Fitting a helical minibinder to a nucleotidyltransferase domain

The site on this nucleotidyltransferase domain-containing protein poses a problem of mixed chemistry. A helix, neighbouring strands and loops present greasy side chains alongside acidic groups and backbone atoms, so a binder must cover the former without stranding the latter away from water. Every structure and binding effect described here is computed, not measured.

Target sequence: MMKEGTVDPEVLEEIIRRIVACSNPEKIVLFGSGARGEMGPASDIDLLVIKSGEFDAGSLTEEIYMNLIGIGKAVDIIVISSLDMERFRNSPYFIVYPALQQGREVYHAGEVST

Starting binder: DNKIIEFLKKLFRKAMYEVKKLIDFYEKIEEKYEDAEEAKFALYIFHRLIQKVVNSSIQEIYKELKKEEKQ

Computed backbone of the complex, before any changes:
């Protein structure tokens, strides 16, 4: 009974920890093949990082990628503001639409570990 | 291992600094055209794709450097 095609939970947890530490997001959503359990050896881990407040999305993406150096997995990061998410969430042409339809939330700010 | 990661962070930052300068330049030019919003969106997509490619390259360099270190 093996869960083939899924993201290694320990690797995913470390990726999330690094993203949270450098970007303090509101929410992180796993999408794409990782969320569907369809990952192959060459598949990227697709993550949508949703952050409130004012920030430069390009600069934040840069910071996240730098903090993921050495993680040993290919990760594709999309950063979007909460405002832009609300503005475009129902648009089929918006690149985050598949993530919102098929994604799985893997982090939410305000979740306190007990 | 910290030194390798710090070097690669500097390399990534330097590469993306040059890309951002190019993007900022074209954004200022495109403000003069009727299609400014489409141009800004296209430049945003371009920037994101370049970040992904550069990151992928950096991760591969890291893997190669760690292999050499073990030898």
């Amino acid at each position: 009974m093996m869960k083939e095609g899924t993201v290694d939970p320990e690797v995913l947890e470390e990726i999330i920890r690094r993203i949270v530490a450098c970007s303090n997001p509101e929410k992180i959503v796993l999408f794409g093949s990782g969320a569907r359990g369809e990952m192959g050896p060459a598949s990227d881990i697709d993550l949508l990082v949703i952050k409130s407040g004012e920030f430069d999305a390009g600069s934040l993406t840069e910071e996240i990628y730098m903090n993921l150096i050495g993680i040993g997995k290919a990760v594709d990061i999309i950063v979007i503001s909460s405002l832009d998410m609300e503005r475009f969430r129902n648009s089929p042409y918006f690149i985050v639409y598949p993530a919102l339809q098929q994604g799985r939330e893997v982090y939410h700010a305000g979740e306190v570990s007990t | 291992d910290n030194k390798i990661i710090e070097f690669l962070k500097k390399l990534f930052r330097k590469a993306m600094y040059e890309v951002k300068k190019l993007i900022d330049f074209y954004e200022k030019i495109e403000e003069k055209y009727e299609d400014a919003e489409e141009a800004k969106f296209a430049l945003y997509i371009f920037h994101r794709l370049i970040q992904k490619v550069v990151n992928s390259s950096i991760q591969e360099i890291y893997k190669e450097l760690k292999k050499e270190e073990k030898q």

The binder meets the site with two helices. On the first, L8, K9, F12 and M16 lie along the target's helix, touching target E62, Y65, M66 and I69. On the second, R48 and K52 form salt bridges with target D76. Each mutant is compared with the baseline, the best design so far, and substitutions are always in the binder.

In the F12->Q + V19->A + N55->H mutant, predicted recognition of the target is intact. Q12 gives up the ring's packing on target Y65 but hydrogen-bonds to the backbone of target E62, while H55 adds a backbone bond to target Y65 and reaches target L68. Position 19 makes no steady contact either way. Gains and losses may cancel, and the baseline stays.

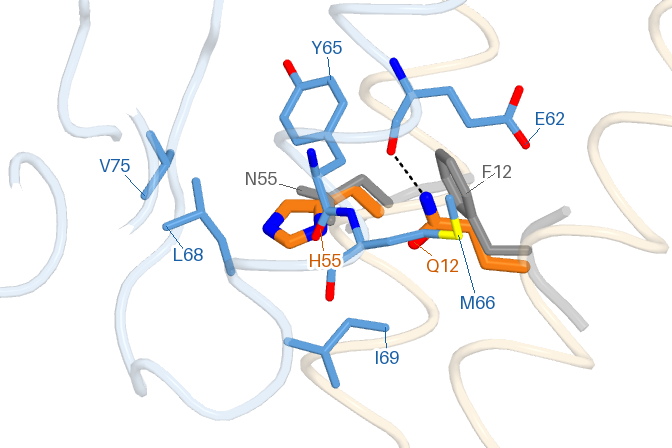
F12->Q and N55->H near target E62, Y65, M66 and L68, with old side chains gray, new ones orange and target residues blue. Each close-up shows one of several predicted models, with close polar atoms joined by dashes; the description keeps to bonds found in a majority of the models.

For K9->F + M16->H, the computed consequence is that binding worsens sharply. K9 and M16 rest on target M66 and E62, respectively, but the mutant cannot be placed with confidence, so neither substitution can be singled out. Both are dropped.

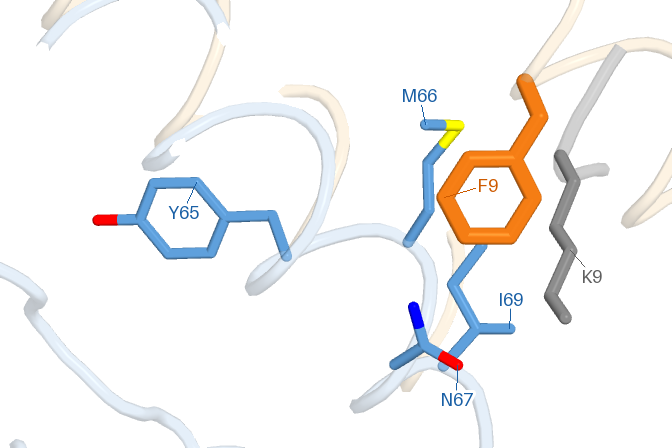
K9->F near target M66 and I69, with the mutant laid onto the baseline's pose.

In a word, the prediction for K20->R + R48->A + Q51->L is better. R20 trades a salt bridge with target D56 for one with target E62 and a hydrogen bond to target S59. A48 gives up arginine's bridge to target D76 and only grazes the strand. L51 loses a backbone bond to target G58 but packs against target T61, E62 and Y65. A smaller residue at 48 and a greasier one at 51 may let the helix seat more snugly, though credit is shared. All three enter the baseline.

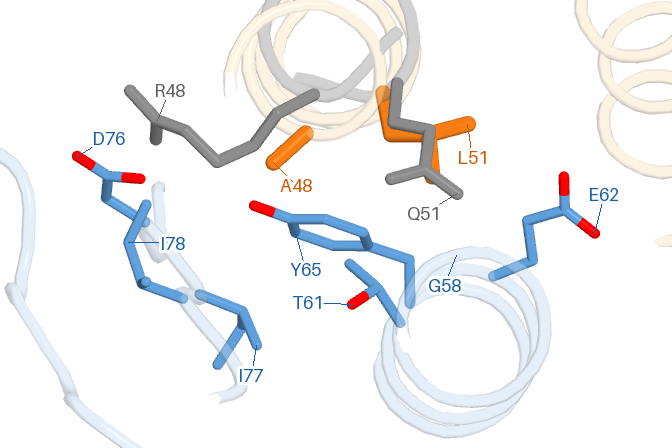
Q51->L and R48->A near target T61, Y65, D76 and I78.

With K9->Y, predicted recognition is poorer. Tyrosine keeps lysine's contact with target M66 and adds target I69, while binder F41 loses target I95 far away. The local contacts do not explain the decline, and K9 stays.

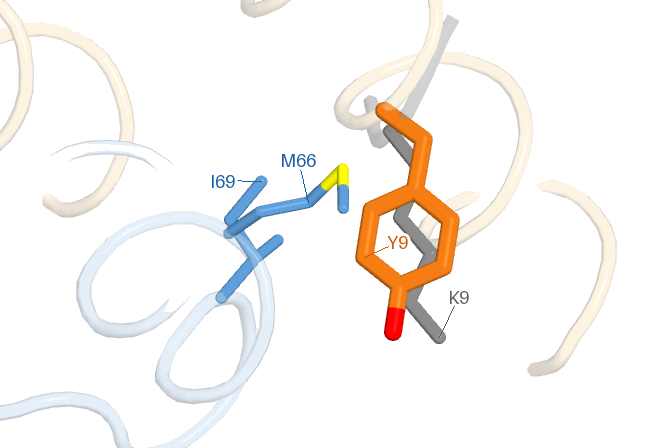
K9->Y beside target M66 and I69.

The expected consequence of F41->R + Y44->S + N55->R is much weaker binding. In the baseline, F41 packs on target F94 and I95. Y44 lies against target A57, G58 and V79, hydrogen-bonding to target T61 and the V79 backbone. Neither R41 nor S44 holds a steady contact, and R55's new salt bridge with target D76 apparently cannot make up for the missing rings. The mutant is discarded.

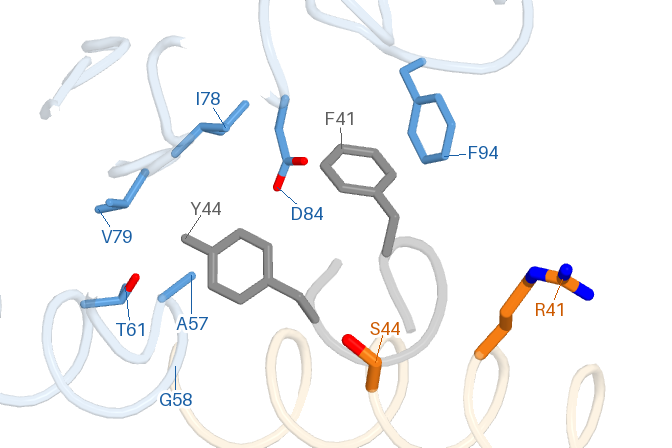
Y44->S and F41->R near target A57, T61, V79 and F94.

I would sum up F41->M + K52->H as neutral in the prediction. Methionine keeps target F94, leaves I95 and reaches I80, D84 and F88, suggesting that a flexible hydrophobic chain can serve here. H52 replaces salt bridges to target D44 and D76 with hydrogen bonds to target D44 and the V75 backbone. The baseline is unchanged.

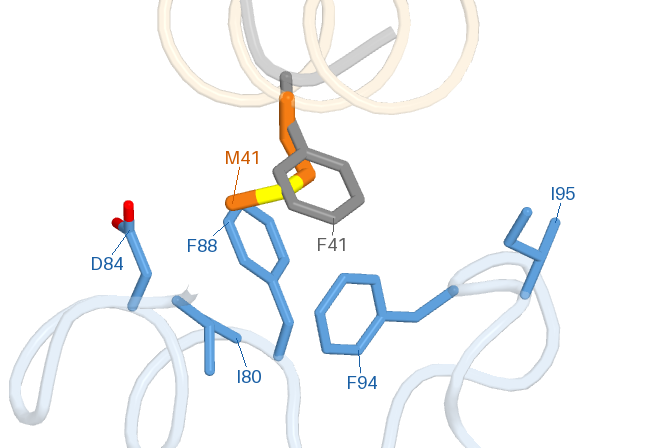
F41->M among target I80, F88, F94 and I95.

In the L51->N + Q59->E mutant, modelled recognition is far poorer, and no reliable pose emerges. Asparagine puts a polar group where leucine covers target Y65. Q59 hydrogen-bonds to the backbone of target L68, G70 and G72, and glutamate, unlike glutamine, cannot donate a hydrogen to a carbonyl. Either change could be responsible, and neither is kept.

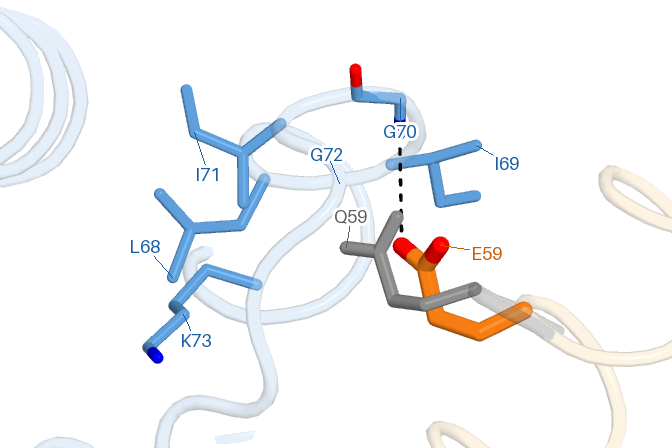
Q59->E near target L68, G70 and G72.

With F41->V + Y44->M + K52->R, predicted binding falls steeply and the complex becomes uncertain. Arginine preserves the charge facing target D44 and D76, so shortening residue 41 and removing Y44's ring and hydroxyl seem the likelier causes. The baseline stands.

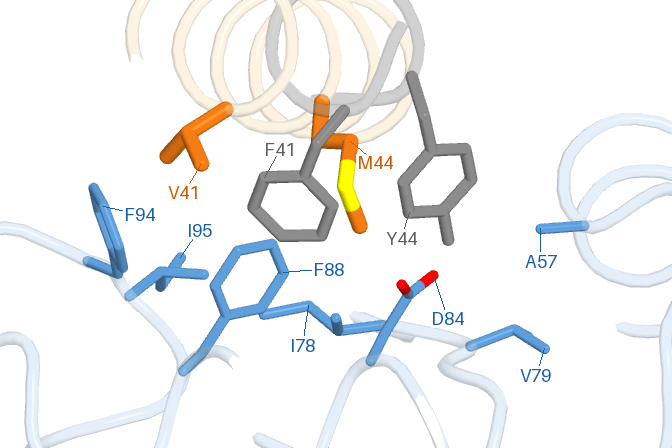
Y44->M and F41->V near target A57, V79, F94 and I95.

The computed verdict on R20->K + Y44->F is much worse, with no dependable pose. Phenylalanine lacks the hydroxyl that suits target T61 and the V79 backbone, while lysine alters the link to target S59 and E62. The starting design docks with K20, which casts suspicion on the lost hydroxyl without isolating it. Neither is adopted.

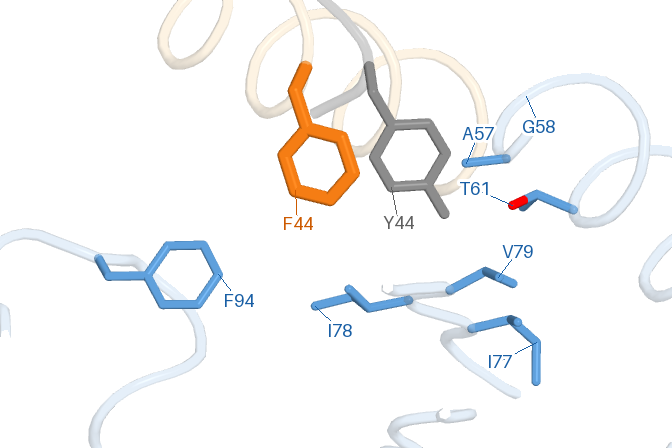
Y44->F near target T61 and V79.

For L8->K + R20->K + I58->L, predicted recognition is far poorer, and the binder's position is unresolved. L8 and I58 both pack on target I69, so a new charge and a reshaped side chain there could spoil a hydrophobic contact. The lysine at 20 may also contribute. All three are dropped.

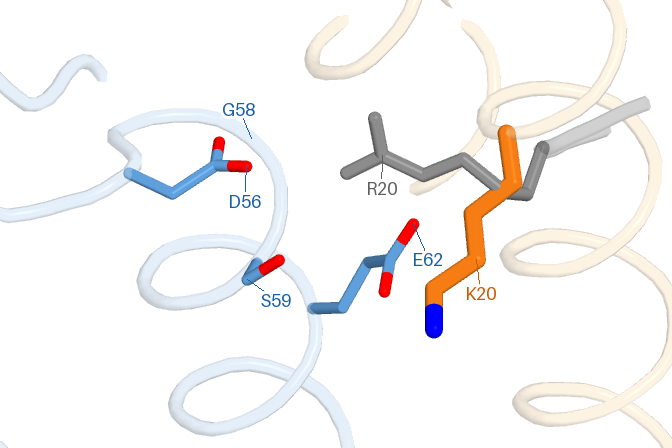
R20->K near target D56, S59 and E62, with the mutant laid onto the baseline's pose.

With M16->I, computed binding improves. Both residues pack on target E62, so the contacts do not explain the gain, although the stiffer isoleucine may have less freedom to lose on binding. I16 joins the baseline.

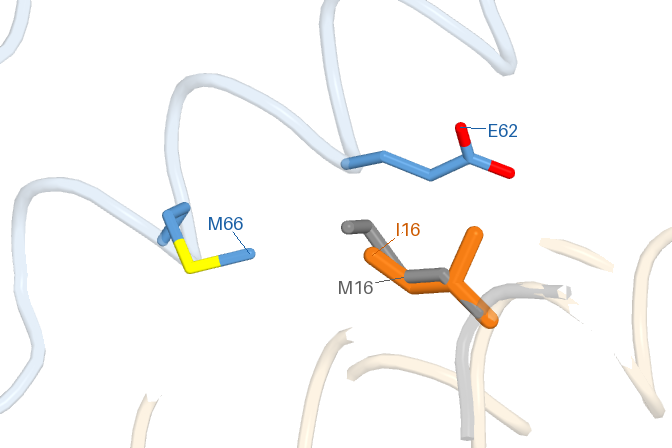
M16->I beside target E62 and M66.

My one-word summary of the N55->F prediction is neutral. Asparagine packs only on target Y65, whereas the ring also covers target L68, I69 and V75. However, binder L8 loses target I69 and binder E37 comes close to the like-charged target D84, which may offset the extra packing. N55 stays in the baseline.

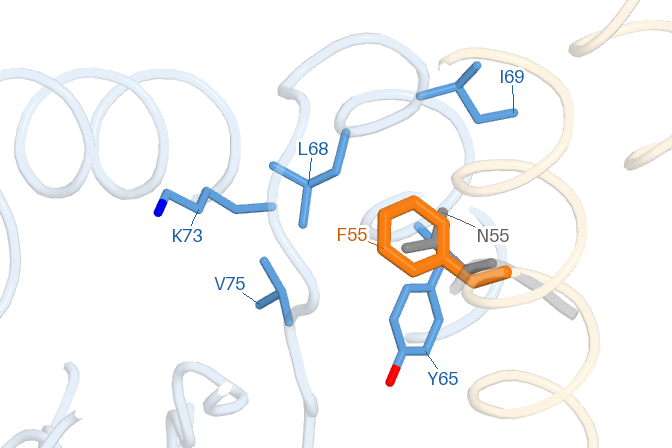
N55->F among target Y65, L68, I69 and V75.

In the Y44->H mutant, predicted recognition is far poorer. Histidine keeps target A57 and the bond to the V79 backbone, but loses the bond to target T61 and the packing on G58 and V79. Binder I45 also leaves target I78. This lone substitution suggests that the site needs tyrosine's reach as well as a polar ring, and Y44 is retained.

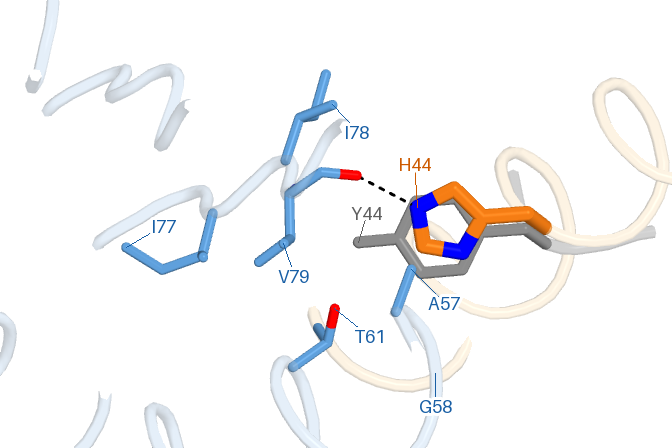
Y44->H near target A57, G58, T61 and V79.

The expected result of N55->Q + Y62->D is a large loss of binding, without a trustworthy pose. Glutamine lengthens the side chain against target Y65, and aspartate replaces a ring resting on target G70 with a charge that the loop's carbonyls might repel. The effects cannot be separated, and the baseline stays.

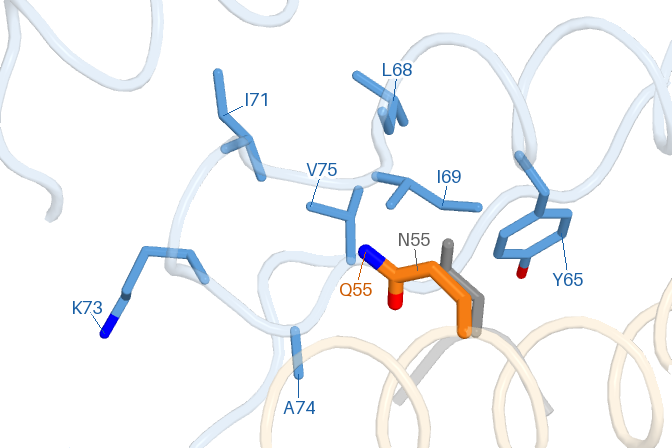
N55->Q near target Y65, L68 and V75.

Put briefly, I45->L + N55->F + Q59->H is predicted to be better. L45 keeps target I78 and I95, and F55 again covers target Y65, L68, I69 and V75. H59 exchanges glutamine's backbone bonds for packing on target G72, K73 and A74. Since F55 alone is neutral, the gain probably needs at least one of its companions. All three are carried forward.

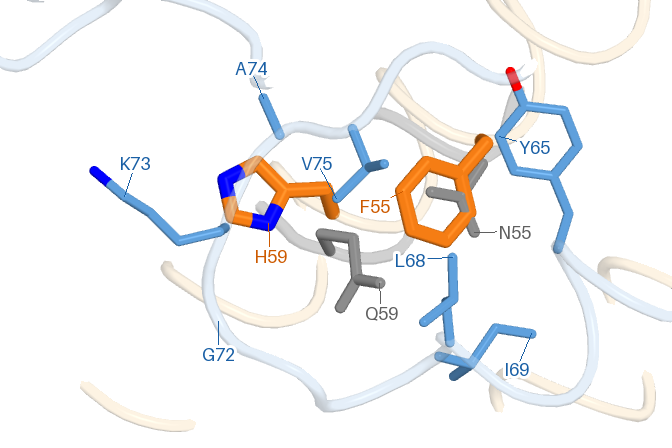
Q59->H and N55->F near target Y65, L68, G72, K73 and A74.

In the E37->P + E68->I mutant, modelled recognition is better. E37 forms a salt bridge with target R87 but sits near the acidic target D84. Proline still packs on R87 while shedding both charge interactions, so relief of repulsion is a plausible cause. Position 68 has no steady contact before or after, but could act indirectly. Both enter the baseline.

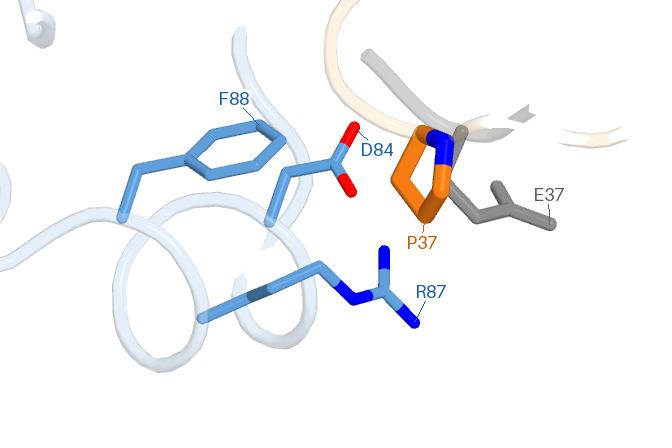
E37->P near target D84, R87 and F88.

Under A48->Y + L51->F + F55->L, predicted binding worsens greatly and no convincing complex forms. New rings may crowd the space between target I78 and Y65, while leucine may cover less of target L68 and I69 than F55 does. None is kept.

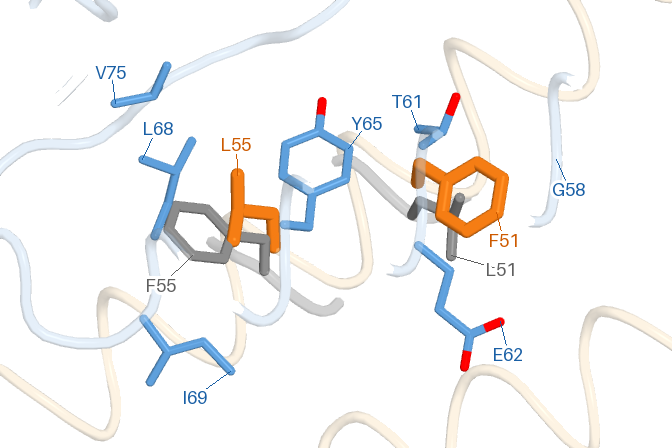
L51->F and F55->L near target T61, Y65, L68 and I69.

For F12->Q + Y44->H, the computed verdict is worse. Q12 keeps target M66 and I69 and swaps packing on target Y65 for a backbone bond. H44 again loses target T61 and G58, and binder K52 loses its bridge to target D76. The earlier result for histidine alone makes it the likelier cause, and both are dropped.

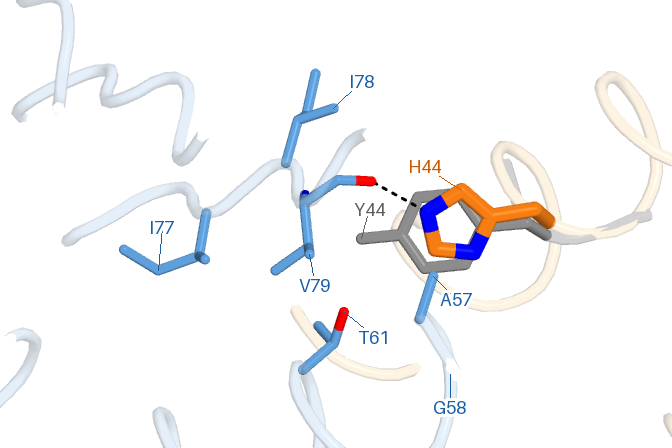
Y44->H near target A57, T61 and V79.

The best design therefore carries M16->I + K20->R + E37->P + I45->L + R48->A + Q51->L + N55->F + Q59->H + E68->I. It has a confidently modelled interface and is predicted to bind far better than the start.

Final binder: DNKIIEFLKKLFRKAIYEVRKLIDFYEKIEEKYEDAPEAKFALYLFHALILKVVFSSIHEIYKELKKIEKQ

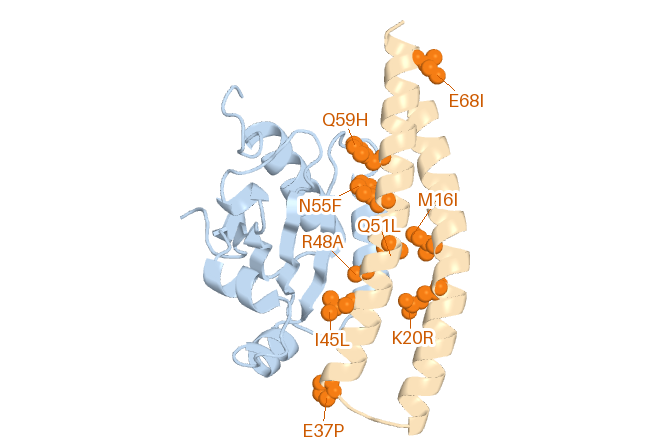
The whole final complex, with the target pale blue, the binder pale orange and side chains that differ from the start as orange spheres.

For this target, the predictions favor tyrosine at binder position 44 most clearly, reaching both target T61 and the V79 backbone. Around it they favor a sizeable hydrophobic residue at 41 against target F94, leucine at 45 on target I78 and I95, and a small residue at 48. Along the target's helix, they favor L8, F12, I16, L51, F55 and I58, with H59 and Y62 on the following loop. Binder R20, which pairs with target D56 in the final model, and K52, facing target D44 and D76, complement the acids, while an uncharged residue at 37 seems to suit target D84. The predictions discourage replacing Y44 or putting an aromatic at 9. Less certainly, since these changes come in groups, they discourage bulk at 48, a polar residue at 51, and acids at 59 or 62.